# An antibody Fv against the helical face of PerC

The binder covered a mostly helical surface of the PerC transcriptional activator from Lonepinella koalarum, where basic and aromatic side chains lay alongside an acidic patch. All structures and outcomes were computed rather than measured, so every effect on binding is a prediction.

Target: MTTKKPTSIEDKARYRHWSEIASDAEKQGDYRTAAEAWNSAMHCANLKNQEWCAGRREFCERMIKRPFRG

Starting Fv: VH: QVQLKESGPGLVAPSQSLSITCTVSGFPPPYNYVNWVRQPPEKGLEWLGMIHVYGRTYYNSALKSRLSITKDNSKSQVFLKMNSLQTDDTARYYCAMSDPVKGISYWGQGTLVTVSA VL: NIMMTQSPSSLAVSAGEKVTMSCKSSQSLYDDIVEQNLLAWYQQKPGQSPKLLIYWASNRDSGVPDRFTGSGSGTDFTLTINSVQTEDLAVYYCHQYYKLPTFGGGTKLEIK

Folding the sequences together gives this model.
């Protein structure tokens, strides 16, 4: 159950920041950084965006577990 | 209190490379960039680039081919390298910390770099 | 890159007078997520590093006197100093942090 307080204007700025870092890291294939950044974005997010962040974090965590194939 | 201090060579010959170190002290927030900004004598501020605490870099597109920004988290240091210096690269070089709310809010004192034969 | 144009390039006023200066951006600085204009103003006194005055176009940073007022939105922004003090002698820069950061060319304020 999510206990996030109402989103402040400062939280919106931090959410924009972390979601951009996370999305960019995904594009670079850096799923460890992306998962950490999605987690940080989730702490700044409203309820809808928390669900989005959790889904993206889960995706990134699955990609981390995928072994490299030479 | 977050503090930033630049350390650079002072004088550089034309066509050589510039290396400047920014040492960060205090308790910076986990969501910051370190920015490099330069100011030629009697002229305005020019943003050069920035590096995120997670290591992503961004550069002024006009200067990108000559710039490299790196960091060493264990020493709380950020490095600027600029290649192929000319006399019009003479400037005070600042490192400055930014955050997503306020933008750039902490500035170092700057270090003067003179490019002269 | 977002181009930032400041005017005038310089002006001189007497202490106590009201000053306005303009900053115009080549594209809107309003962000739909933050719901703010990502525009800042800096003061740089002679021989000193720049100091943040205003962020989000109109929010004063801590310790900034009430005589400094930021206004405007989208592409047109104004910094106003209601009653200029002698210590306000500086160059004032606008700065956008909406995309890759850029600065305006500055407005130099002199006190007669």
């Amino acid at each position: 159950m999510t206990t996030k307080k109402p989103t402040s204007i400062e939280d919106k700025a931090r959410y924009r920041h972390w979601s951009e870092i996370a999305s960019d890291a995904e594009k670079q294939g850096d799923y460890r950084t992306a998962a950490e950044a999605w987690n940080s974005a989730m702490h700044c997010a409203n309820l809808k965006n928390q669900e989005w962040c959790a889904g993206r974090r889960e995706f990134c965590e699955r990609m981390i577990k995928r072994p490299f194939r030479g | 209190q977050v503090q930033l201090k630049e350390s650079g060579p002072g004088l550089v010959a034309p066509s050589q490379s510039l290396s400047i170190t920014c040492t960060v002290s205090g308790f910076p927030p986990p969501y910051n960039y370190v920015n490099w900004v330069r100011q030629p004598p009697e002229k305005g501020l020019e943003w050069l680039g920035m590096i995120h605490v997670y290591g992503r870099t961004y550069y002024n597109s006009a200067l990108k081919s000559r710039l490299s920004i790196t960091k060493d988290n264990s020493k709380s240091q950020v490095f600027l390298k600029m290649n192929s210096l000319q006399t019009d690269d003479t400037a005070r070089y600042y490192c400055a910390m930014s955050d997503p709310v306020k933008g750039i809010s902490y500035w170092g004192q700057g270090t003067l770099v003179t490019v002269s034969a | 890159n977002i181009m930032m144009t400041q005017s005038p390039s310089s002006l001189a006023v007497s202490a106590g007078e009201k000053v306005t200066m303009s900053c115009k951006s080549s594209q809107s600085l309003y962000d739909d997520i933050v719901e703010q204009n990502l525009l800042a103003w800096y003061q740089q006194k002679p021989g000193q590093s720049p100091k943040l005055l205003i962020y989000w176009a109109s929010n004063r940073d801590s310790g900034v006197p009430d005589r400094f007022t930021g206004s405007g939105s989208g592409t047109d922004f104004t910094l106003t100093i209601n009653s200029v003090q002698t210590e306000d002698l500086a160059v004032y820069y606008c700065h956008q942090y909406y995309k890759l950061p850029t600065f305006g060319g500055g407005t130099k304020l002199e006190i007669k």

Numbering is sequential along each chain. The light chain covered target I9 through R16, while the heavy chain gathered around target H17 and W18 and reached A37. Each design was compared with its parent, the best design up to that point.

## The central helix and its acidic edge

Heavy-chain Y31R pushed predicted binding sharply downward. The CDR-H1 tyrosine had rested against target R14 and W18, and the variant could not be placed reliably. Arginine plausibly sacrificed aromatic packing while bringing positive charge near target R14.

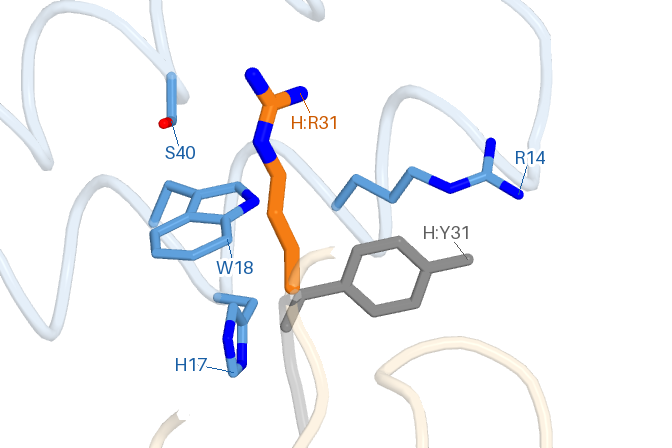
Heavy-chain Y31R, with the old side chain gray, the new one orange, and target R14, H17, W18 and S40 blue. Each close-up shows one of several predicted models, with close polar atoms joined by dashes; the text counts only contacts that most of the models share.

The binder bearing heavy-chain Y33W + light-chain Q36M + light-chain Y98R was predicted to stick better than the parent, and replaced it. The larger heavy-chain ring kept target H17 and reached I21, while nearby heavy-chain Y31 gained a hydrogen bond to target R14. Light-chain M36 still touched target I9, and light-chain R98 kept the backbone hydrogen bond to target R16 despite their like charges. No single mutation could be credited.

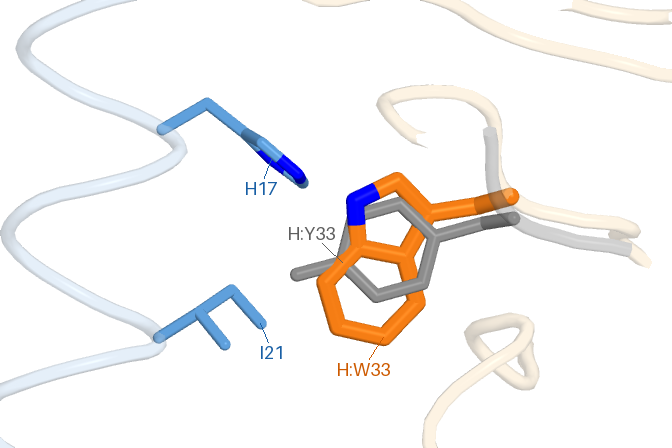
Heavy-chain Y33W with target H17 and I21.

The heavy-chain R56S design was judged worse than the parent in predicted binding. This CDR-H2 arginine had formed a salt bridge with target D24. Short, neutral serine lost it and only grazed target I21.

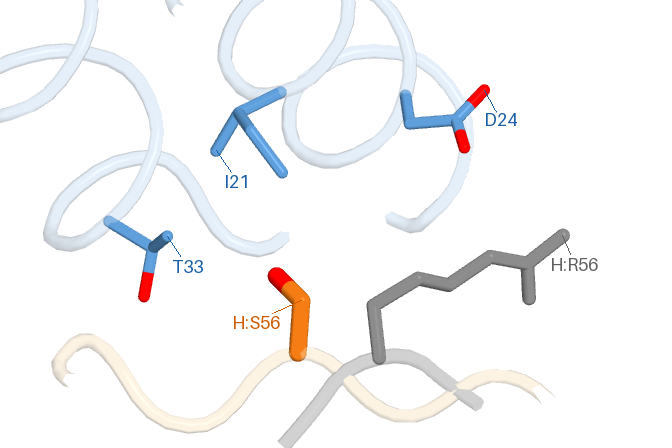
Heavy-chain R56S with target I21, D24 and T33.

Introducing heavy-chain P100R gave a steep decline in computed binding. The CDR-H3 proline had nestled against target A13, R14 and H17. No dependable pose emerged for arginine, which was probably too long and too positive for this spot.

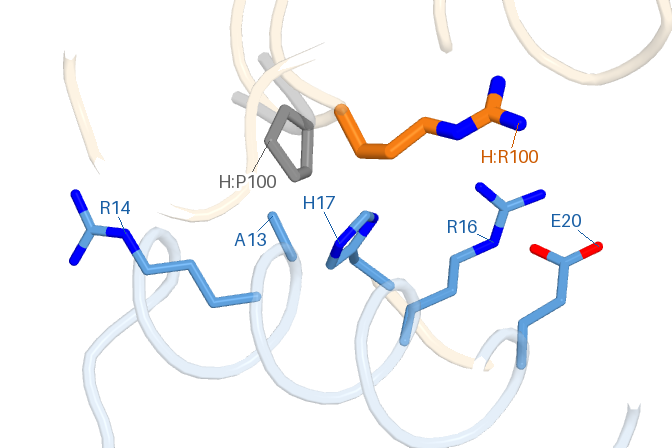
Heavy-chain P100R laid onto the parent's pose, with target A13, R14, R16, H17 and E20.

With heavy-chain R56S + heavy-chain Y58W + light-chain R98Q, what we saw was looser predicted binding. The glutamine added a hydrogen bond to target R16, but the tryptophan found no lasting contact and the salt bridge to target D24 disappeared. The serine, already unfavorable alone, may have been enough to explain this.

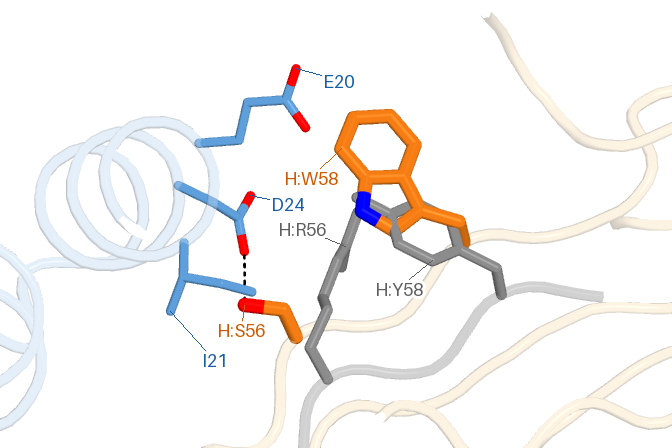
Heavy-chain R56S + Y58W with target E20, I21 and D24.

Heavy-chain R56Y moved predicted binding basically nowhere, and the parent stayed. Tyrosine gave up the salt bridge but lay against target I21, A25, Q28 and T33 and hydrogen-bonded to D30. These contacts apparently made up for the lost charge pair, as serine could not.

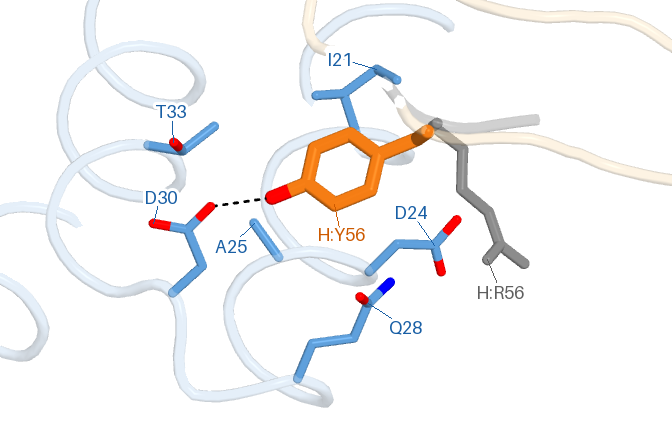
Heavy-chain R56Y with target I21, D24, A25, Q28, D30 and T33.

The binder bearing heavy-chain P100M was expected to stick far worse than the parent. Methionine kept target R14 and H17 but lost A13, and heavy-chain Y31 lost its hold on target R14. Even without a charge, a long side chain seemed to crowd this site.

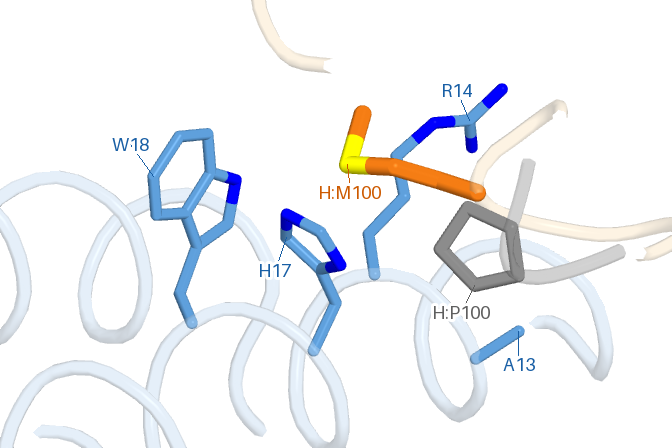
Heavy-chain P100M with target A13, R14, H17 and W18.

## The surfaces around target W18 and R16

The heavy-chain Y54H + heavy-chain V101I + light-chain Y97K design was judged worse in modelled binding. The smaller histidine kept target W18 but lost T33, the isoleucine still met target E10, and the lysine gained a backbone hydrogen bond to target R16. Heavy-chain Y31 also let go of target R14. The mutations' effects could not be separated.

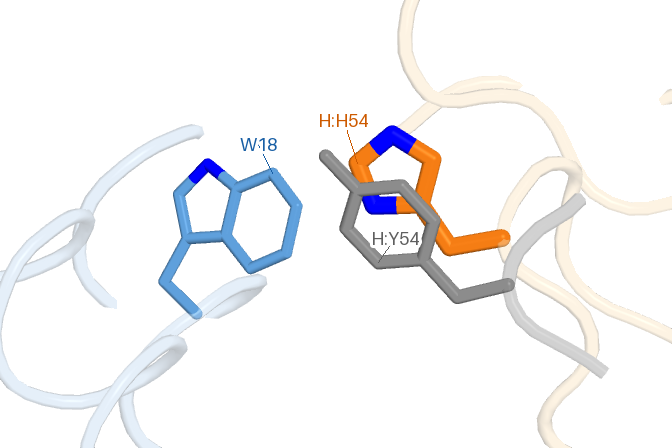
Heavy-chain Y54H with target W18, the parent laid onto the new pose.

Introducing light-chain R98V gave no real shift in predicted binding, and it was not kept. Valine removed the positive charge near target R16 and preserved the backbone hydrogen bond, suggesting that this CDR-L3 position worked mainly through its backbone.

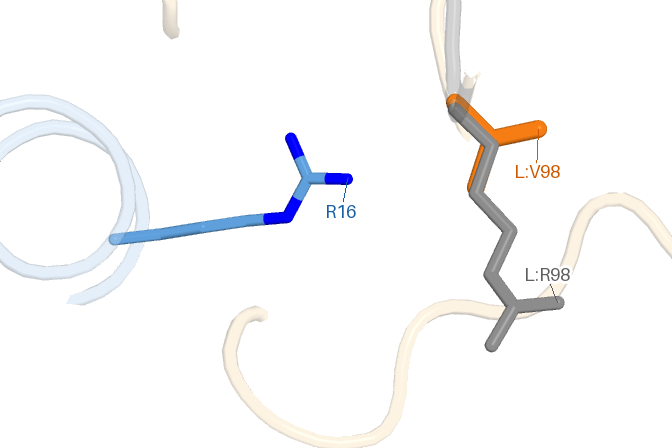
Light-chain R98V with target R16.

With heavy-chain Y31F + heavy-chain V101I + light-chain Y97R, we saw looser computed binding. Phenylalanine, lacking the hydroxyl, lost the hydrogen bond to target R14 and the packing against R14 and H17, keeping only W18. The isoleucine reached target R14 as well as E10, and the arginine merely brushed target R16, as tyrosine had. The missing hydroxyl was a plausible cause, though never tested alone.

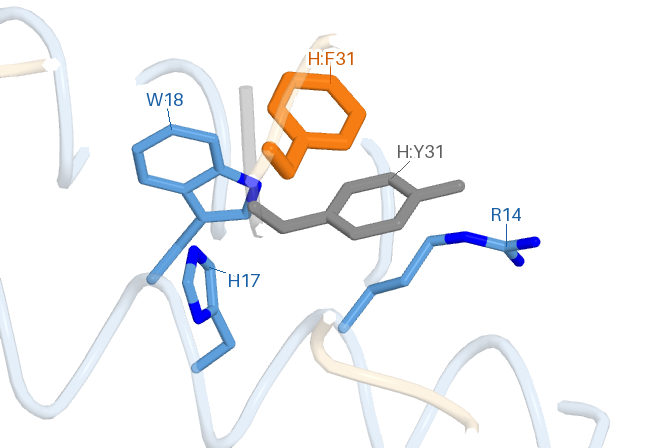
Heavy-chain Y31F with target R14, H17 and W18.

Heavy-chain Y54L pushed predicted binding upward and was carried forward. The parent's CDR-H2 tyrosine had touched target W18 and T33, and leucine added E36 and A37. Heavy-chain R56 also gained a salt bridge to target D30 and contact with A25 and T33. The compact hydrophobic side chain may have let the loop settle more closely.

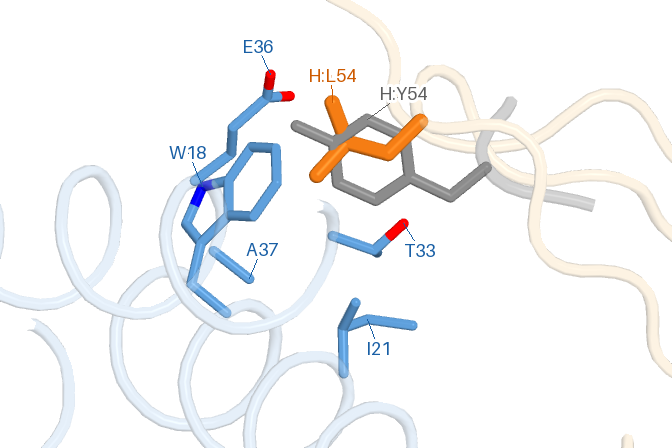
Heavy-chain Y54L with target W18, I21, T33, E36 and A37.

The binder bearing heavy-chain R56N + heavy-chain V101L + light-chain R98L was predicted to stick far worse than the parent. Asparagine lost the salt bridges to target D24 and D30, and heavy-chain L101 left target E10. Light-chain L98 kept its backbone bond, but light-chain M36 and W56 lost target I9 and E10, respectively. Both ends of the interface suffered, with no one mutation isolated as the cause.

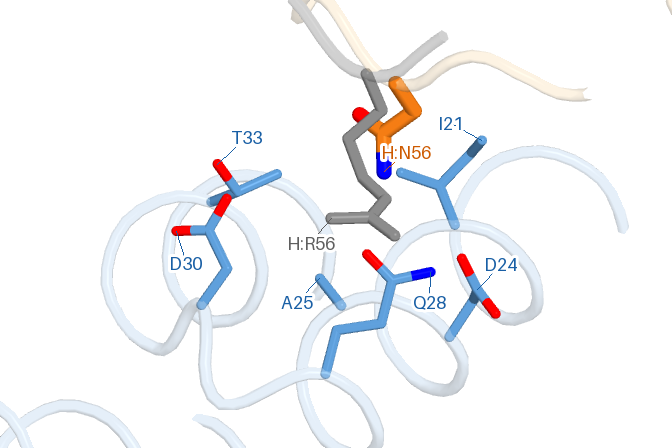
Heavy-chain R56N with target I21, D24, A25, Q28, D30 and T33.

The heavy-chain L54I design was judged worse in computed binding. Isoleucine held target W18 but lost T33, E36 and A37. It matches leucine in size but branches nearer the backbone, so shape seemed to matter beyond hydrophobicity.

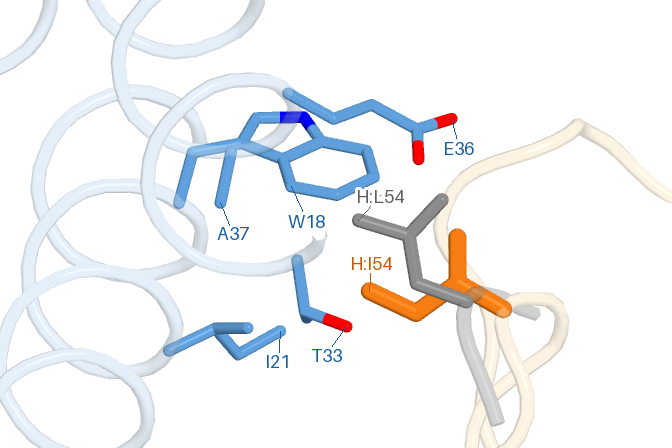
Heavy-chain L54I with target W18, I21, T33, E36 and A37.

## The loops flanking target R16 and H17

Introducing light-chain D31Y gave a large decline in predicted binding. The CDR-L1 aspartate had formed a salt bridge with target R16, although it sat near the acidic target E20. Tyrosine still touched target R16 and hydrogen-bonded to E20, but the bridge vanished and light-chain I33 and V34 lost contact with target R16. The charge pair and surrounding packing apparently outweighed the new bond.

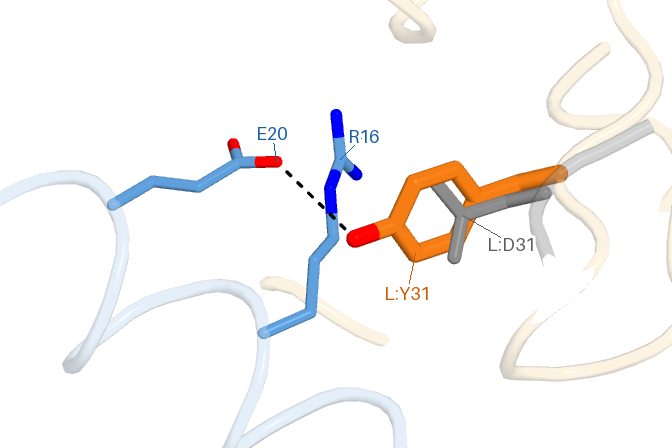
Light-chain D31Y with target R16 and E20.

With heavy-chain P100A, what we saw was tighter predicted binding, and this design became the parent. Alanine kept target R14 and H17 while giving up A13, and heavy-chain N32 gained a hydrogen bond to target H17. Since methionine had also lost target A13, small size seemed more important than that contact, perhaps by leaving CDR-H1 room to approach.

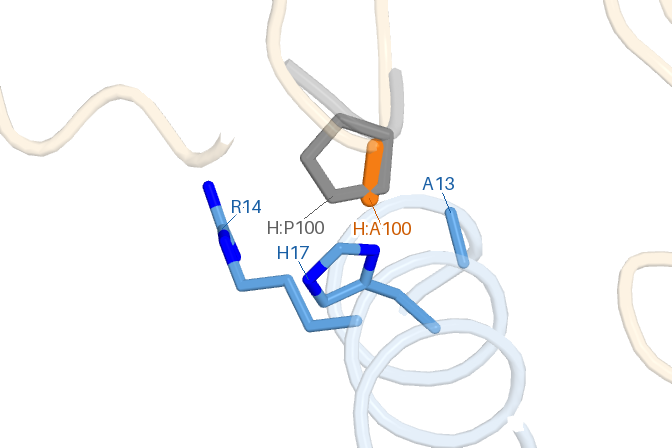
Heavy-chain P100A with target A13, R14 and H17.

Heavy-chain N32Y pushed modelled binding downward. Asparagine had touched and hydrogen-bonded to target H17, whereas tyrosine made no consistent contact, and heavy-chain L54 lost target A37. The short amide probably suited a space that the ring could not use.

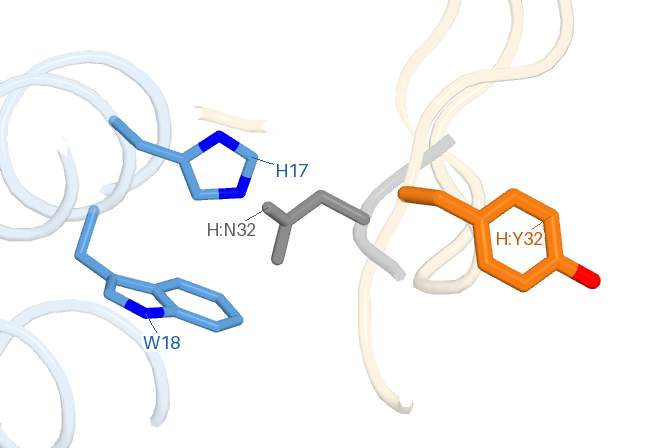
Heavy-chain N32Y with target H17 and W18.

The binder bearing light-chain L38I was expected to stick worse than the parent. The CDR-L1 leucine had leaned on target R16, and isoleucine did not, possibly because of its different branching. Heavy-chain N32 also lost its bond to target H17, and heavy-chain Y58 its contact with target I21.

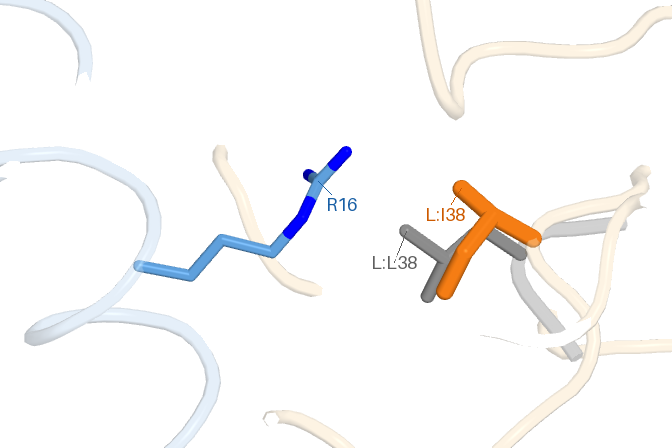
Light-chain L38I with target R16.

The light-chain L38E design was judged worse in predicted binding. Glutamate replaced leucine's packing with a salt bridge to target R16, but light-chain R98 lost its backbone bond to that residue. The same heavy-chain contacts disappeared as with isoleucine, suggesting that leucine helped position both chains.

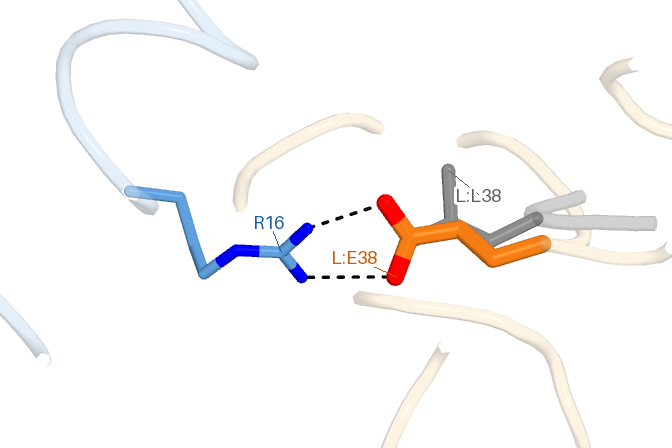
Light-chain L38E with target R16.

## The whole interface

The best design carried heavy-chain Y33W + Y54L + P100A and light-chain Q36M + Y98R. Its predicted binding was far better than that of the starting Fv, with moderate confidence in the modelled interface.

Final Fv: VH: QVQLKESGPGLVAPSQSLSITCTVSGFPPPYNWVNWVRQPPEKGLEWLGMIHVLGRTYYNSALKSRLSITKDNSKSQVFLKMNSLQTDDTARYYCAMSDAVKGISYWGQGTLVTVSA VL: NIMMTQSPSSLAVSAGEKVTMSCKSSQSLYDDIVEMNLLAWYQQKPGQSPKLLIYWASNRDSGVPDRFTGSGSGTDFTLTINSVQTEDLAVYYCHQYRKLPTFGGGTKLEIK

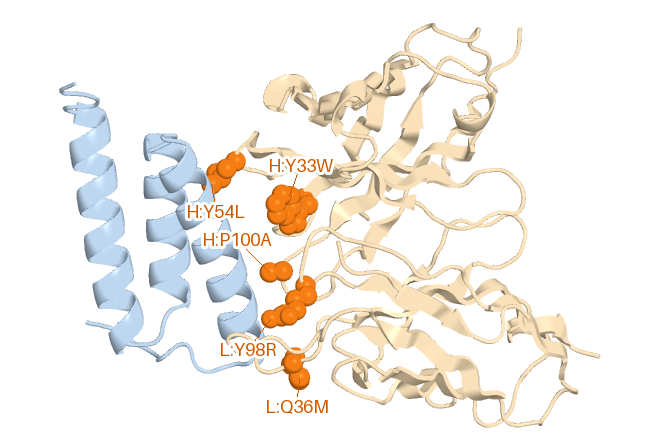
The final complex, with the target pale blue, the binder pale orange, and side chains that differ from the start as orange spheres.

Around target R14, H17 and I21, the predictions favored a small residue at heavy-chain 100, a short hydrogen-bonding amide at heavy-chain 32, and tyrosine retained at heavy-chain 31. Tryptophan at heavy-chain 33 was supported only in combination. Heavy-chain 54 did best with leucine spanning target W18, T33, E36 and A37. Heavy-chain 56 needed reach toward target D24 and D30, supplied by arginine or, in an earlier parent, about equally by tyrosine.

Around target R16, the predictions favored aspartate at light-chain 31, leucine at light-chain 38, and a backbone hydrogen bond from the more tolerant light-chain 98. They disfavored long side chains at heavy-chain 100, arginine beside target R14, short polar residues at heavy-chain 56, isoleucine in place of either leucine, and new polar contacts gained at the cost of existing packing.